Researcher: How can a nanobody grip a mostly helical surface where greasy side chains lie among charged and polar ones? The target is a bacterial plasmid stabilization system protein.

Target sequence: MHNIFYTPQAQKDLADIRDFIEKNDPEIAIKVIETIFFYINNLSLFPHIGKQSNSQLWCREIIEPTFRYRIIYEYDGTHVRVVAIFKYKNM

Starting nanobody: QVQLVESGGGSVQAGGSLRLSCAASGYTDSILLFGWFRQAPGKEREGVAALYKAVSFTYYADSVKGRFTVSLDNAKNTVYLQMNSLKPEDTALYYCAASVRRDFRLLRSEYYDYWGQGTQVTVSA

Modelled complex:
């Protein structure tokens, strides 16, 4: 299993997502955050599942399919490092 | 296995502050999530706050947001709950809990694997 680390940008993204959604629906905010963590935590077992990012060639990405968040991460063979988390707009 | 020991409970008047501590020991590297729960007499146990260790991400129940702060001292494996602006409705037995599950839930008690024995907080009007 690989350890998962978060950059300062990824930490800020999570807090921003929580805060933005909480304004209108705290129950949805917690569900969104838990769903994002679930998909990130699967990278501890399957760090290669993310496809190479077209916008950042050194990064991989997964899409959280319920709320449509894109999760950008790096994998160096030892560590998973989550770089950014944002809403996926292209359906 | 993981052992959790709470401390710092007591009696205060409304508007006061308390800090609860929860010392973790044993297999602590397996812990992903710390949670604080409380149970008032005659009520169901409810989630109060959670801290996801890997990212220091915190989440709070609406009833305590802005008044309570959860934090972790990683070197001591101790999680804290700072409780400010206490109200009589905060009176309860407070439990520290830990989850080792990758599919954890932030404030759902059934998703926590290890529990402390609780520390009493009493807030008088």
């Amino acid at each position: 299993m690989h350890n998962i680390f978060y950059t300062p940008q990824a930490q800020k993204d999570l807090a921003d997502i929580r805060d933005f959604i909480e304004k209108n629906d705290p129950e949805i905010a917690i569900k969104v955050i838990e769903t994002i963590f679930f998909y990130i935590n699967n990278l501890s077992l399957f760090p290669h599942i993310g496809k190479q990012s077209n916008s950042q060639l050194w990064c991989r990405e997964i899409i959280e399919p319920t709320f449509r968040y894109r999760i950008i991460y790096e994998y160096d063979g030892t560590h998973v490092r989550v770089v950014a988390i944002f809403k996926y707009k292209n359906m | 296995q993981v052992q959790l020991v709470e401390s710092g409970g007591g009696s205060v008047q409304a508007g006061g502050s308390l800090r609860l501590s929860c010392a973790a020991s044993g297999y602590t590297d397996s812990i992903l999530l710390f949670g604080w729960f409380r149970q008032a007499p005659g009520k169901e146990r409810e989630g109060v706050a959670a801290l996801y260790k890997a990212v220091s991400f915190t989440y709070y129940a609406d009833s305590v947001k802005g008044r309570f702060t959860v934090s972790l001292d990683n070197a001591k494996n101790t999680v804290y709950l700072q409780m400010n602006s206490l109200k009589p409705e905060d009176t309860a037995l407070y439990y520290c809990a830990a989850s080792v599950r990758r599919d954890f839930r932030l404030l759902r008690s059934e998703y926590y694997d290890y529990w402390g024995q609780g520390t009493q907080v009493t807030v008088s009007a």

Modeller: It has to cover the nonpolar patches without stranding polar groups. Every structure and outcome here is a computed prediction, not a laboratory measurement. Numbering runs sequentially along each chain, with no antibody scheme. Mutations are always in the binder, and the parent is the best design so far.

Researcher: The first trial pairs V55I in CDR2 with R102K in CDR3. V55 rests against the target's Y6, Q11, L14 and F37, and R102 against its N41 and L45. Should I expect binding to change?

Modeller: Yes, for the better, by prediction, and both mutations carry forward. I55 keeps the target's Y6 and Q11, K102 keeps N41, and the binder's Y52 gains a hydrogen bond to Y6. That bond may help, though neither mutation can claim the credit alone.

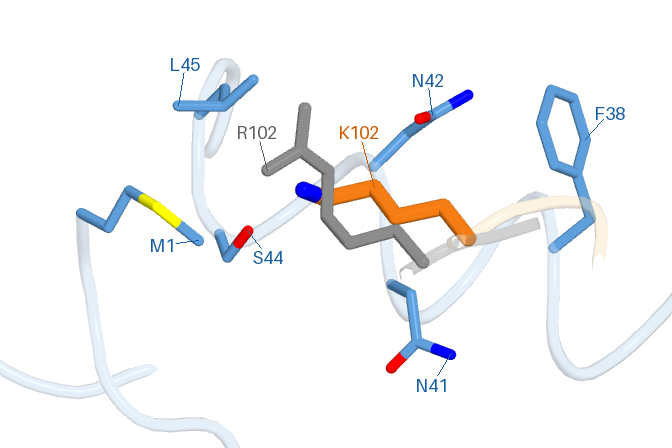
R102K near the target's F38, N41 and L45, with the old side chain gray, the new one orange and target residues blue. Here and below, any dashes link polar atoms that lie close in one sampled model; the text follows the consensus of the predictions, so the two can differ.

Researcher: Next come Y52N and L106G. Y52 hydrogen-bonds to the target's Y6 and N41 and lies against Y6 and F37, while L106 covers its I30, I33 and E34. Would this variant improve on the parent?

Modeller: No, it is a large predicted setback. N52 retains only the target's F37, G106 only a backbone hydrogen bond to E34, and the binder's K65 loses its salt bridge to E22. The smaller residues probably leave nonpolar surface uncovered.

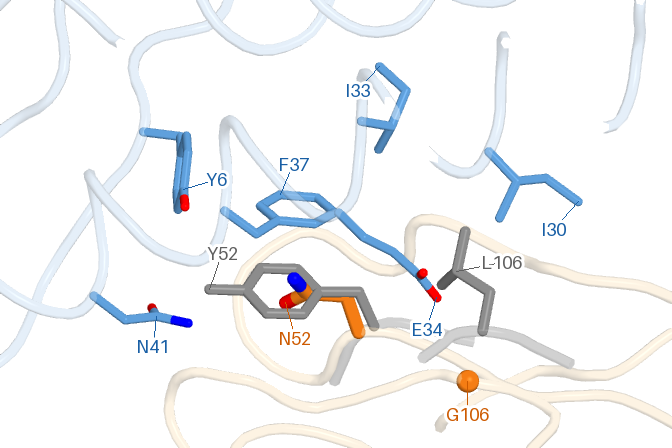
Y52N and L106G with the target's Y6, I30, E34, F37 and N41.

Researcher: I55 touches the target's Y6 and Q11, and F57 spans its L14, R18, I33 and F37. What do I55F and F57L do to affinity?

Modeller: They lower it in the model. F55 adds the target's L14 and F37, but L57 reaches only A15 and F37. Extra packing at 55 apparently cannot replace a broad ring at 57.

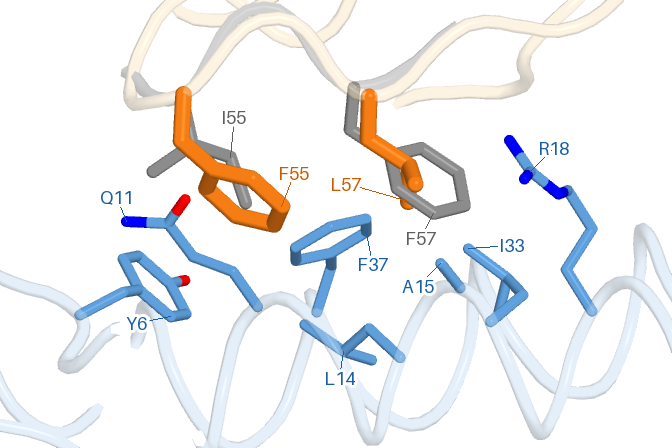
I55F and F57L with the target's Y6, L14, R18, I33 and F37.

Researcher: In CDR3, R105 leans on the target's E34, and L106 on its I30, I33 and E34. With R105H and L106V, would binding suffer?

Modeller: Yes, it is predicted to. H105 gains a hydrogen bond to the target's E34, but V106 packs only on I30, and the binder's Y59 slips off R18, E22 and I30. The new bond may not repay the lost packing.

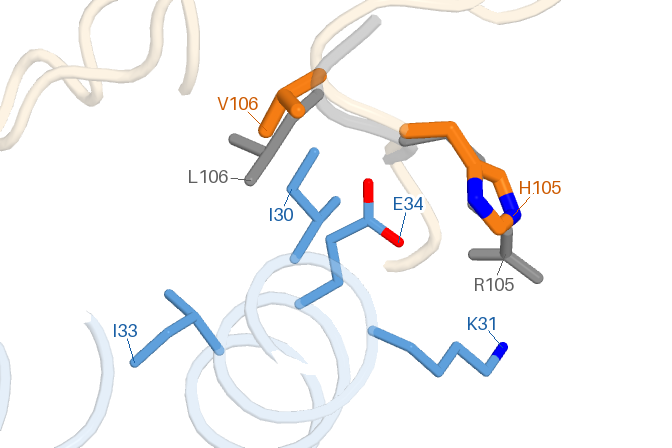
R105H and L106V with the target's I30, I33 and E34.

Researcher: Is a variant with I55W and K102F expected to keep, gain or lose binding? I55 meets the target's Y6 and Q11, and K102 its N41.

Modeller: It is likely to lose a great deal. No reliable pose emerges, so there are no contacts to interpret. Crowding by the bulky rings is only a guess.

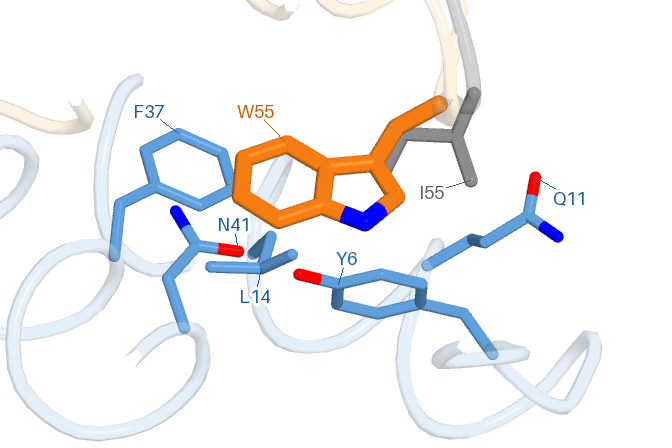
I55W laid onto the parent's pose, near the target's Y6, Q11 and F37.

Researcher: Y59 in CDR2 sits on the target's R18, E22 and I30, while R108 in CDR3 has no lasting contact. Should Y59F with R108K leave binding intact or change it?

Modeller: Predicted binding changes for the better, making this the parent. F59 lies against the target's R18, A29, I30 and I33, and the binder's F57 adds A15. Without its hydroxyl, the ring may settle better onto that largely nonpolar patch. K108 still makes no steady contact, but an indirect contribution remains possible.

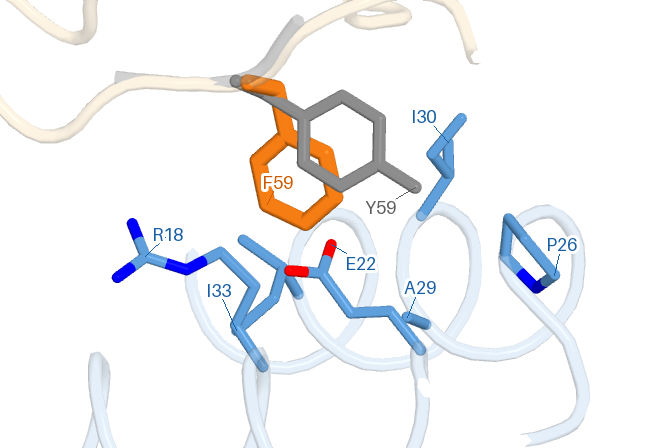
Y59F with the target's R18, E22, A29, I30 and I33.

Researcher: So F57 covers the target's L14, A15, R18, I33 and F37, and F59 its R18, A29, I30 and I33. Would F57Y with F59H be an improvement?

Modeller: No, a modelled setback. Y57 loses the target's L14 and A15, and H59 holds only I30. The binder's T58 backbone bond to R18 and K65 salt bridge to E22 also disappear. More polar rings seem less suited to this greasy stretch.

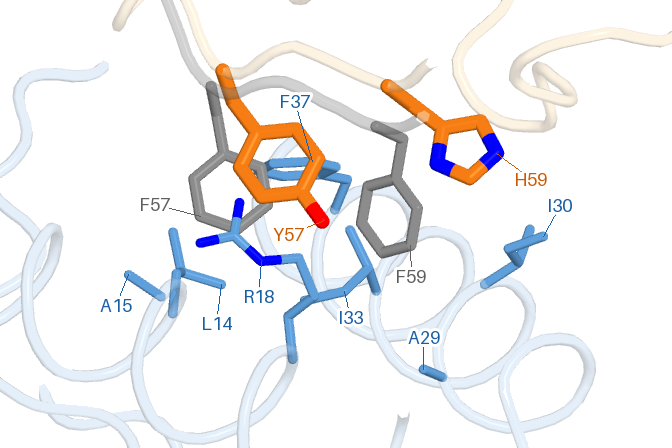
F57Y and F59H with the target's L14, A15, R18, I30 and I33.

Researcher: Starting from those same phenylalanine contacts, what do F57L and F59I do to affinity?

Modeller: They reduce predicted affinity. L57 gives up the target's L14 and R18, and I59 gives up A29 and I33. Both remain hydrophobic, which suggests that a ring's reach and flat face matter too.

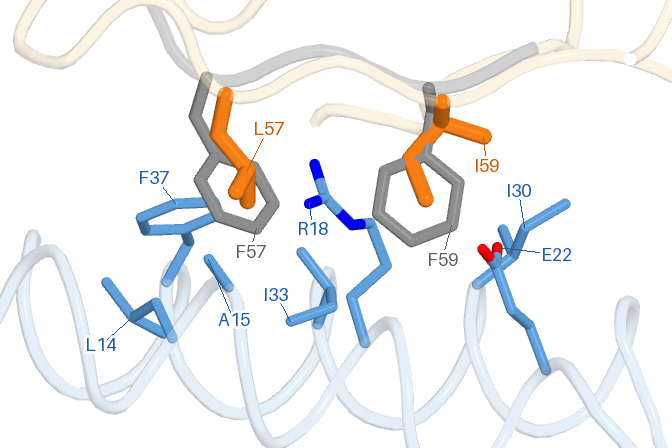
F57L and F59I with the target's L14, R18, I30, I33 and F37.

Researcher: I55 contacts the target's Y6 and Q11, and F104 in CDR3 lies on its F37. Would binding suffer with I55L and F104L?

Modeller: Yes, badly, according to the prediction. Both leucines keep the same partners, and only the binder's R105 leaves the target's E34, so the contacts hardly explain the drop. Ring-against-ring packing at F37, or isoleucine's particular shape, may matter.

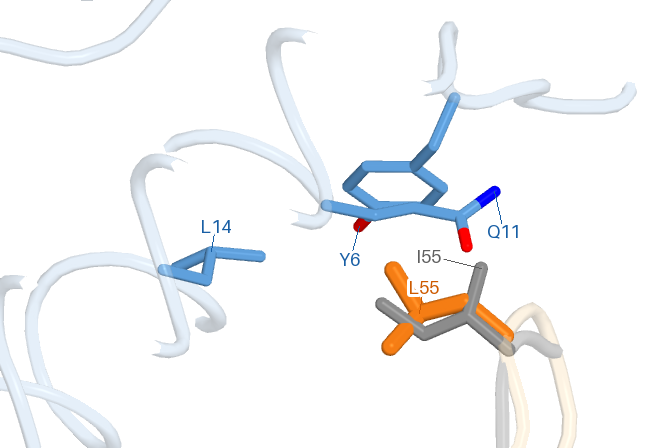
I55L with the target's Y6, Q11 and L14.

Researcher: Take I55P and F59Y, with I55 on the target's Y6 and Q11 and F59 on its R18, A29, I30 and I33. Is binding expected to hold, rise or fall?

Modeller: It is likely to fall sharply. P55 adds the target's F37, and Y59 hydrogen-bonds to the P26 backbone but leaves A29 and I33. The binder's Y52 also loses its hold on Y6. Proline may distort CDR2, so the restored hydroxyl cannot be blamed alone.

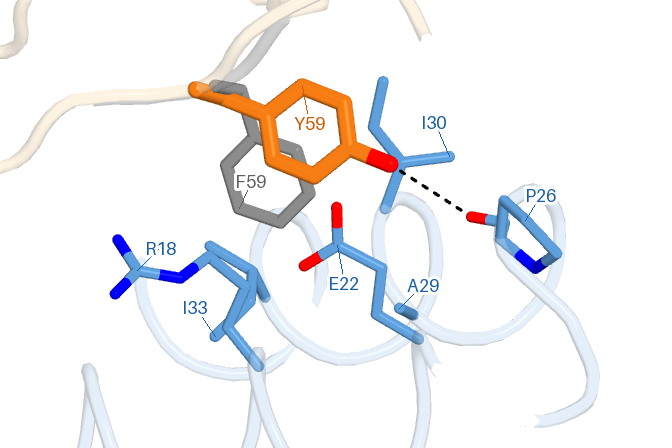
F59Y with the target's R18, P26, A29, I30 and I33.

Researcher: Y52 bonds to the target's Y6 and N41 and shares its F37 with F104. Should I expect Y52R and F104L to alter binding?

Modeller: Yes, the prediction is much worse. R52 keeps the target's F37 and the bond to N41 but loses Y6, while L104 merely grazes E34, F37 and N41. F104L appears in both this variant and the one with I55L, which makes it suspect, though it is never tested alone.

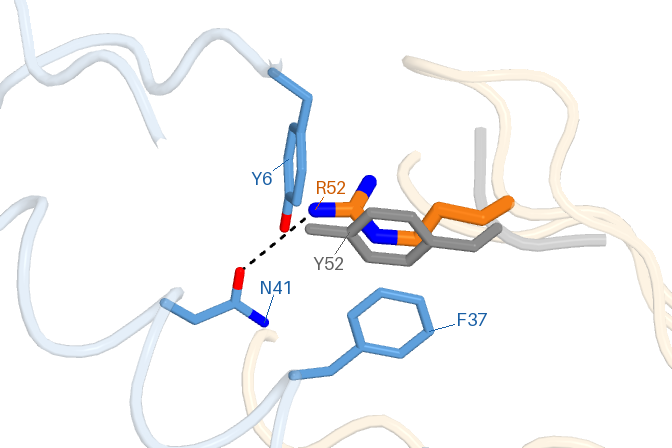
Y52R with the target's Y6, F37 and N41.

Researcher: F57 and F59 together run from the target's L14 and R18 across to its I30, I33 and F37. Would F57I with F59V beat the parent?

Modeller: No, it is a major computed setback. I57 keeps the target's L14, A15 and F37, V59 keeps only I30, and the binder's Y52 loses its bond to Y6. These compact, branched side chains probably cannot reach R18 and I33.

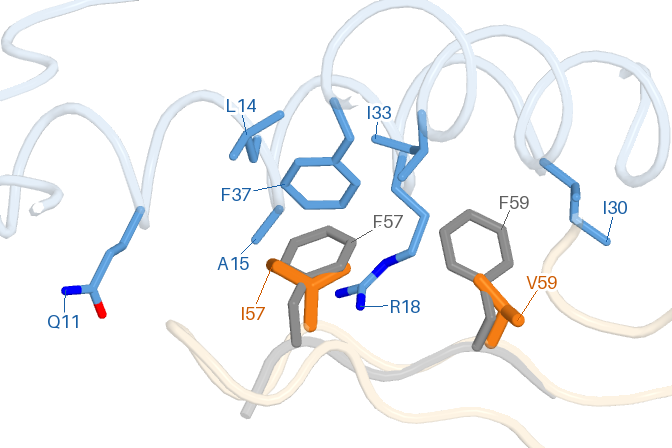
F57I and F59V with the target's L14, R18, I30, I33 and F37.

Researcher: L32 in CDR1 only brushes the target's N41, and L107 in CDR3 scarcely reaches its I30. What do L32Y and L107F do to affinity?

Modeller: They raise predicted affinity, and both join the parent. Y32 now packs against the target's N41 and F107 against I30, although the binder's F59 lets go of I30. The larger rings plausibly fill gaps at the rim, with their separate shares unknown.

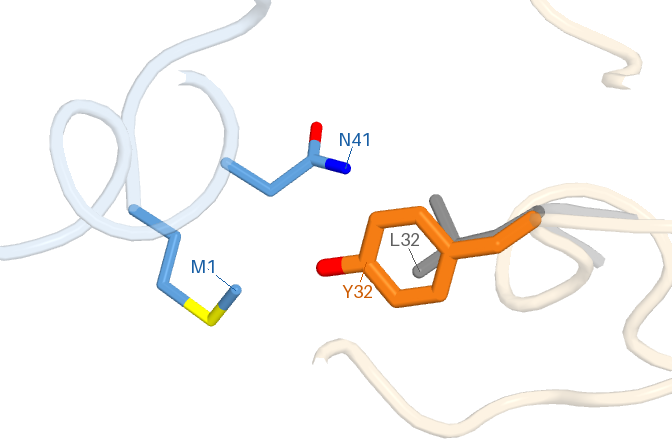
L32Y with the target's M1 and N41.

Researcher: Y52 bridges the target's Y6, F37 and N41, and L106 sits on its I30 and E34. If Y52G and L106H were made, would binding suffer?

Modeller: Yes, severely, in the model, which finds no trustworthy arrangement. I infer that removing the tyrosine's ring and hydroxyl, while putting a polar group beside the target's I30, costs too much.

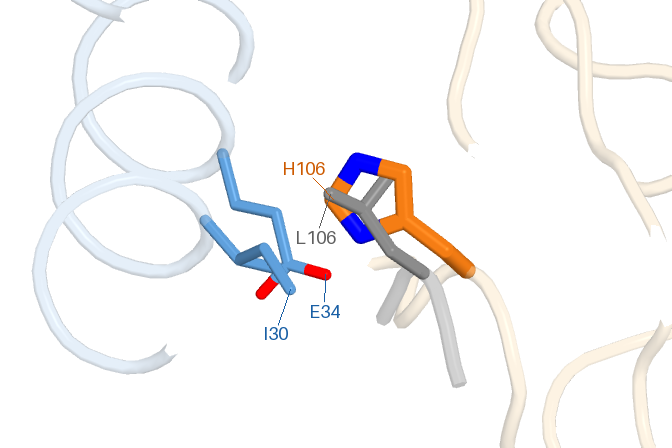
L106H with the target's I30 and E34.

Researcher: Y32 rests on the target's N41, and D103 in CDR3 on its F38. Are Y32H and D103G expected to keep, gain or lose binding?

Modeller: They are likely to lose it by a wide margin. H32 has no stable contact, G103 hardly meets the target's F38, and the binder's K102 comes off F38 too. This edge probably loses its cover, and glycine may loosen the loop.

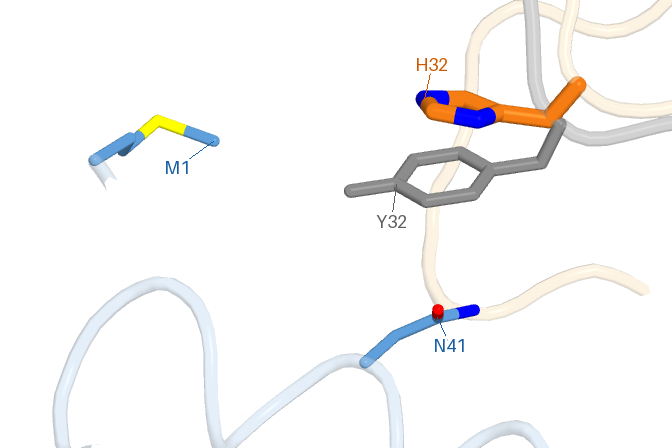
Y32H with the target's M1 and N41.

Researcher: F57 covers the target's L14, A15, R18, I33 and F37, and L106 its I30 and E34. Should F57I with L106E leave binding intact?

Modeller: No, predicted binding is far worse, and no convincing pose forms. Glutamate could be repelled by the target's E34 and is a poor partner for I30, while position 57 again lacks its ring.

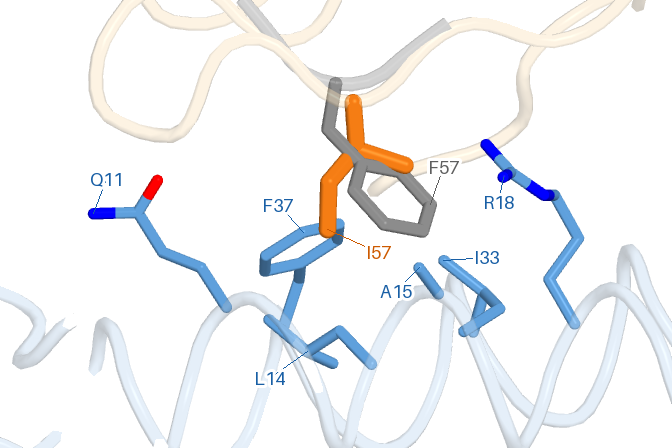
F57I laid onto the parent's pose, near the target's L14, R18, I33 and F37.

Researcher: Which design is best overall?

Modeller: The one carrying L32Y, V55I, Y59F, R102K, L107F and R108K. It is predicted to bind far better than the start, with a confidently modelled interface.

Final sequence: QVQLVESGGGSVQAGGSLRLSCAASGYTDSIYLFGWFRQAPGKEREGVAALYKAISFTFYADSVKGRFTVSLDNAKNTVYLQMNSLKPEDTALYYCAASVRKDFRLFKSEYYDYWGQGTQVTVSA

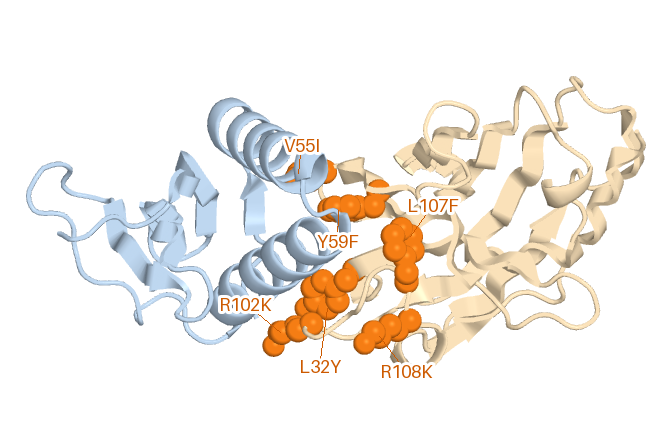
The final complex, with the target pale blue, the binder pale orange and side chains that differ from the start as orange spheres.

Researcher: What does this target want from a binder?

Modeller: The predictions favor an aromatic core, with the caution that mutations always come in pairs. The binder's Y52 supplies a ring and hydrogen bonds for the target's Y6 and N41, with I55 alongside. F57 and F59 cover the target's patch around L14, R18 and I33, and F104 meets its F37. Nonpolar L106 and F107 cover the target's I30, while Y32, K102 and D103 line its F38 and N41 edge. The binder's T58 backbone bond to R18 and K65 salt bridge to E22 add polar support.

The predictions argue against shrinking those rings, making 57 or 59 more polar, putting glycine at 52, 103 or 106, placing tryptophan or proline at 55, or bringing an acid near the target's E34. They favor keeping the core and extending side chains that fall just short at the rim.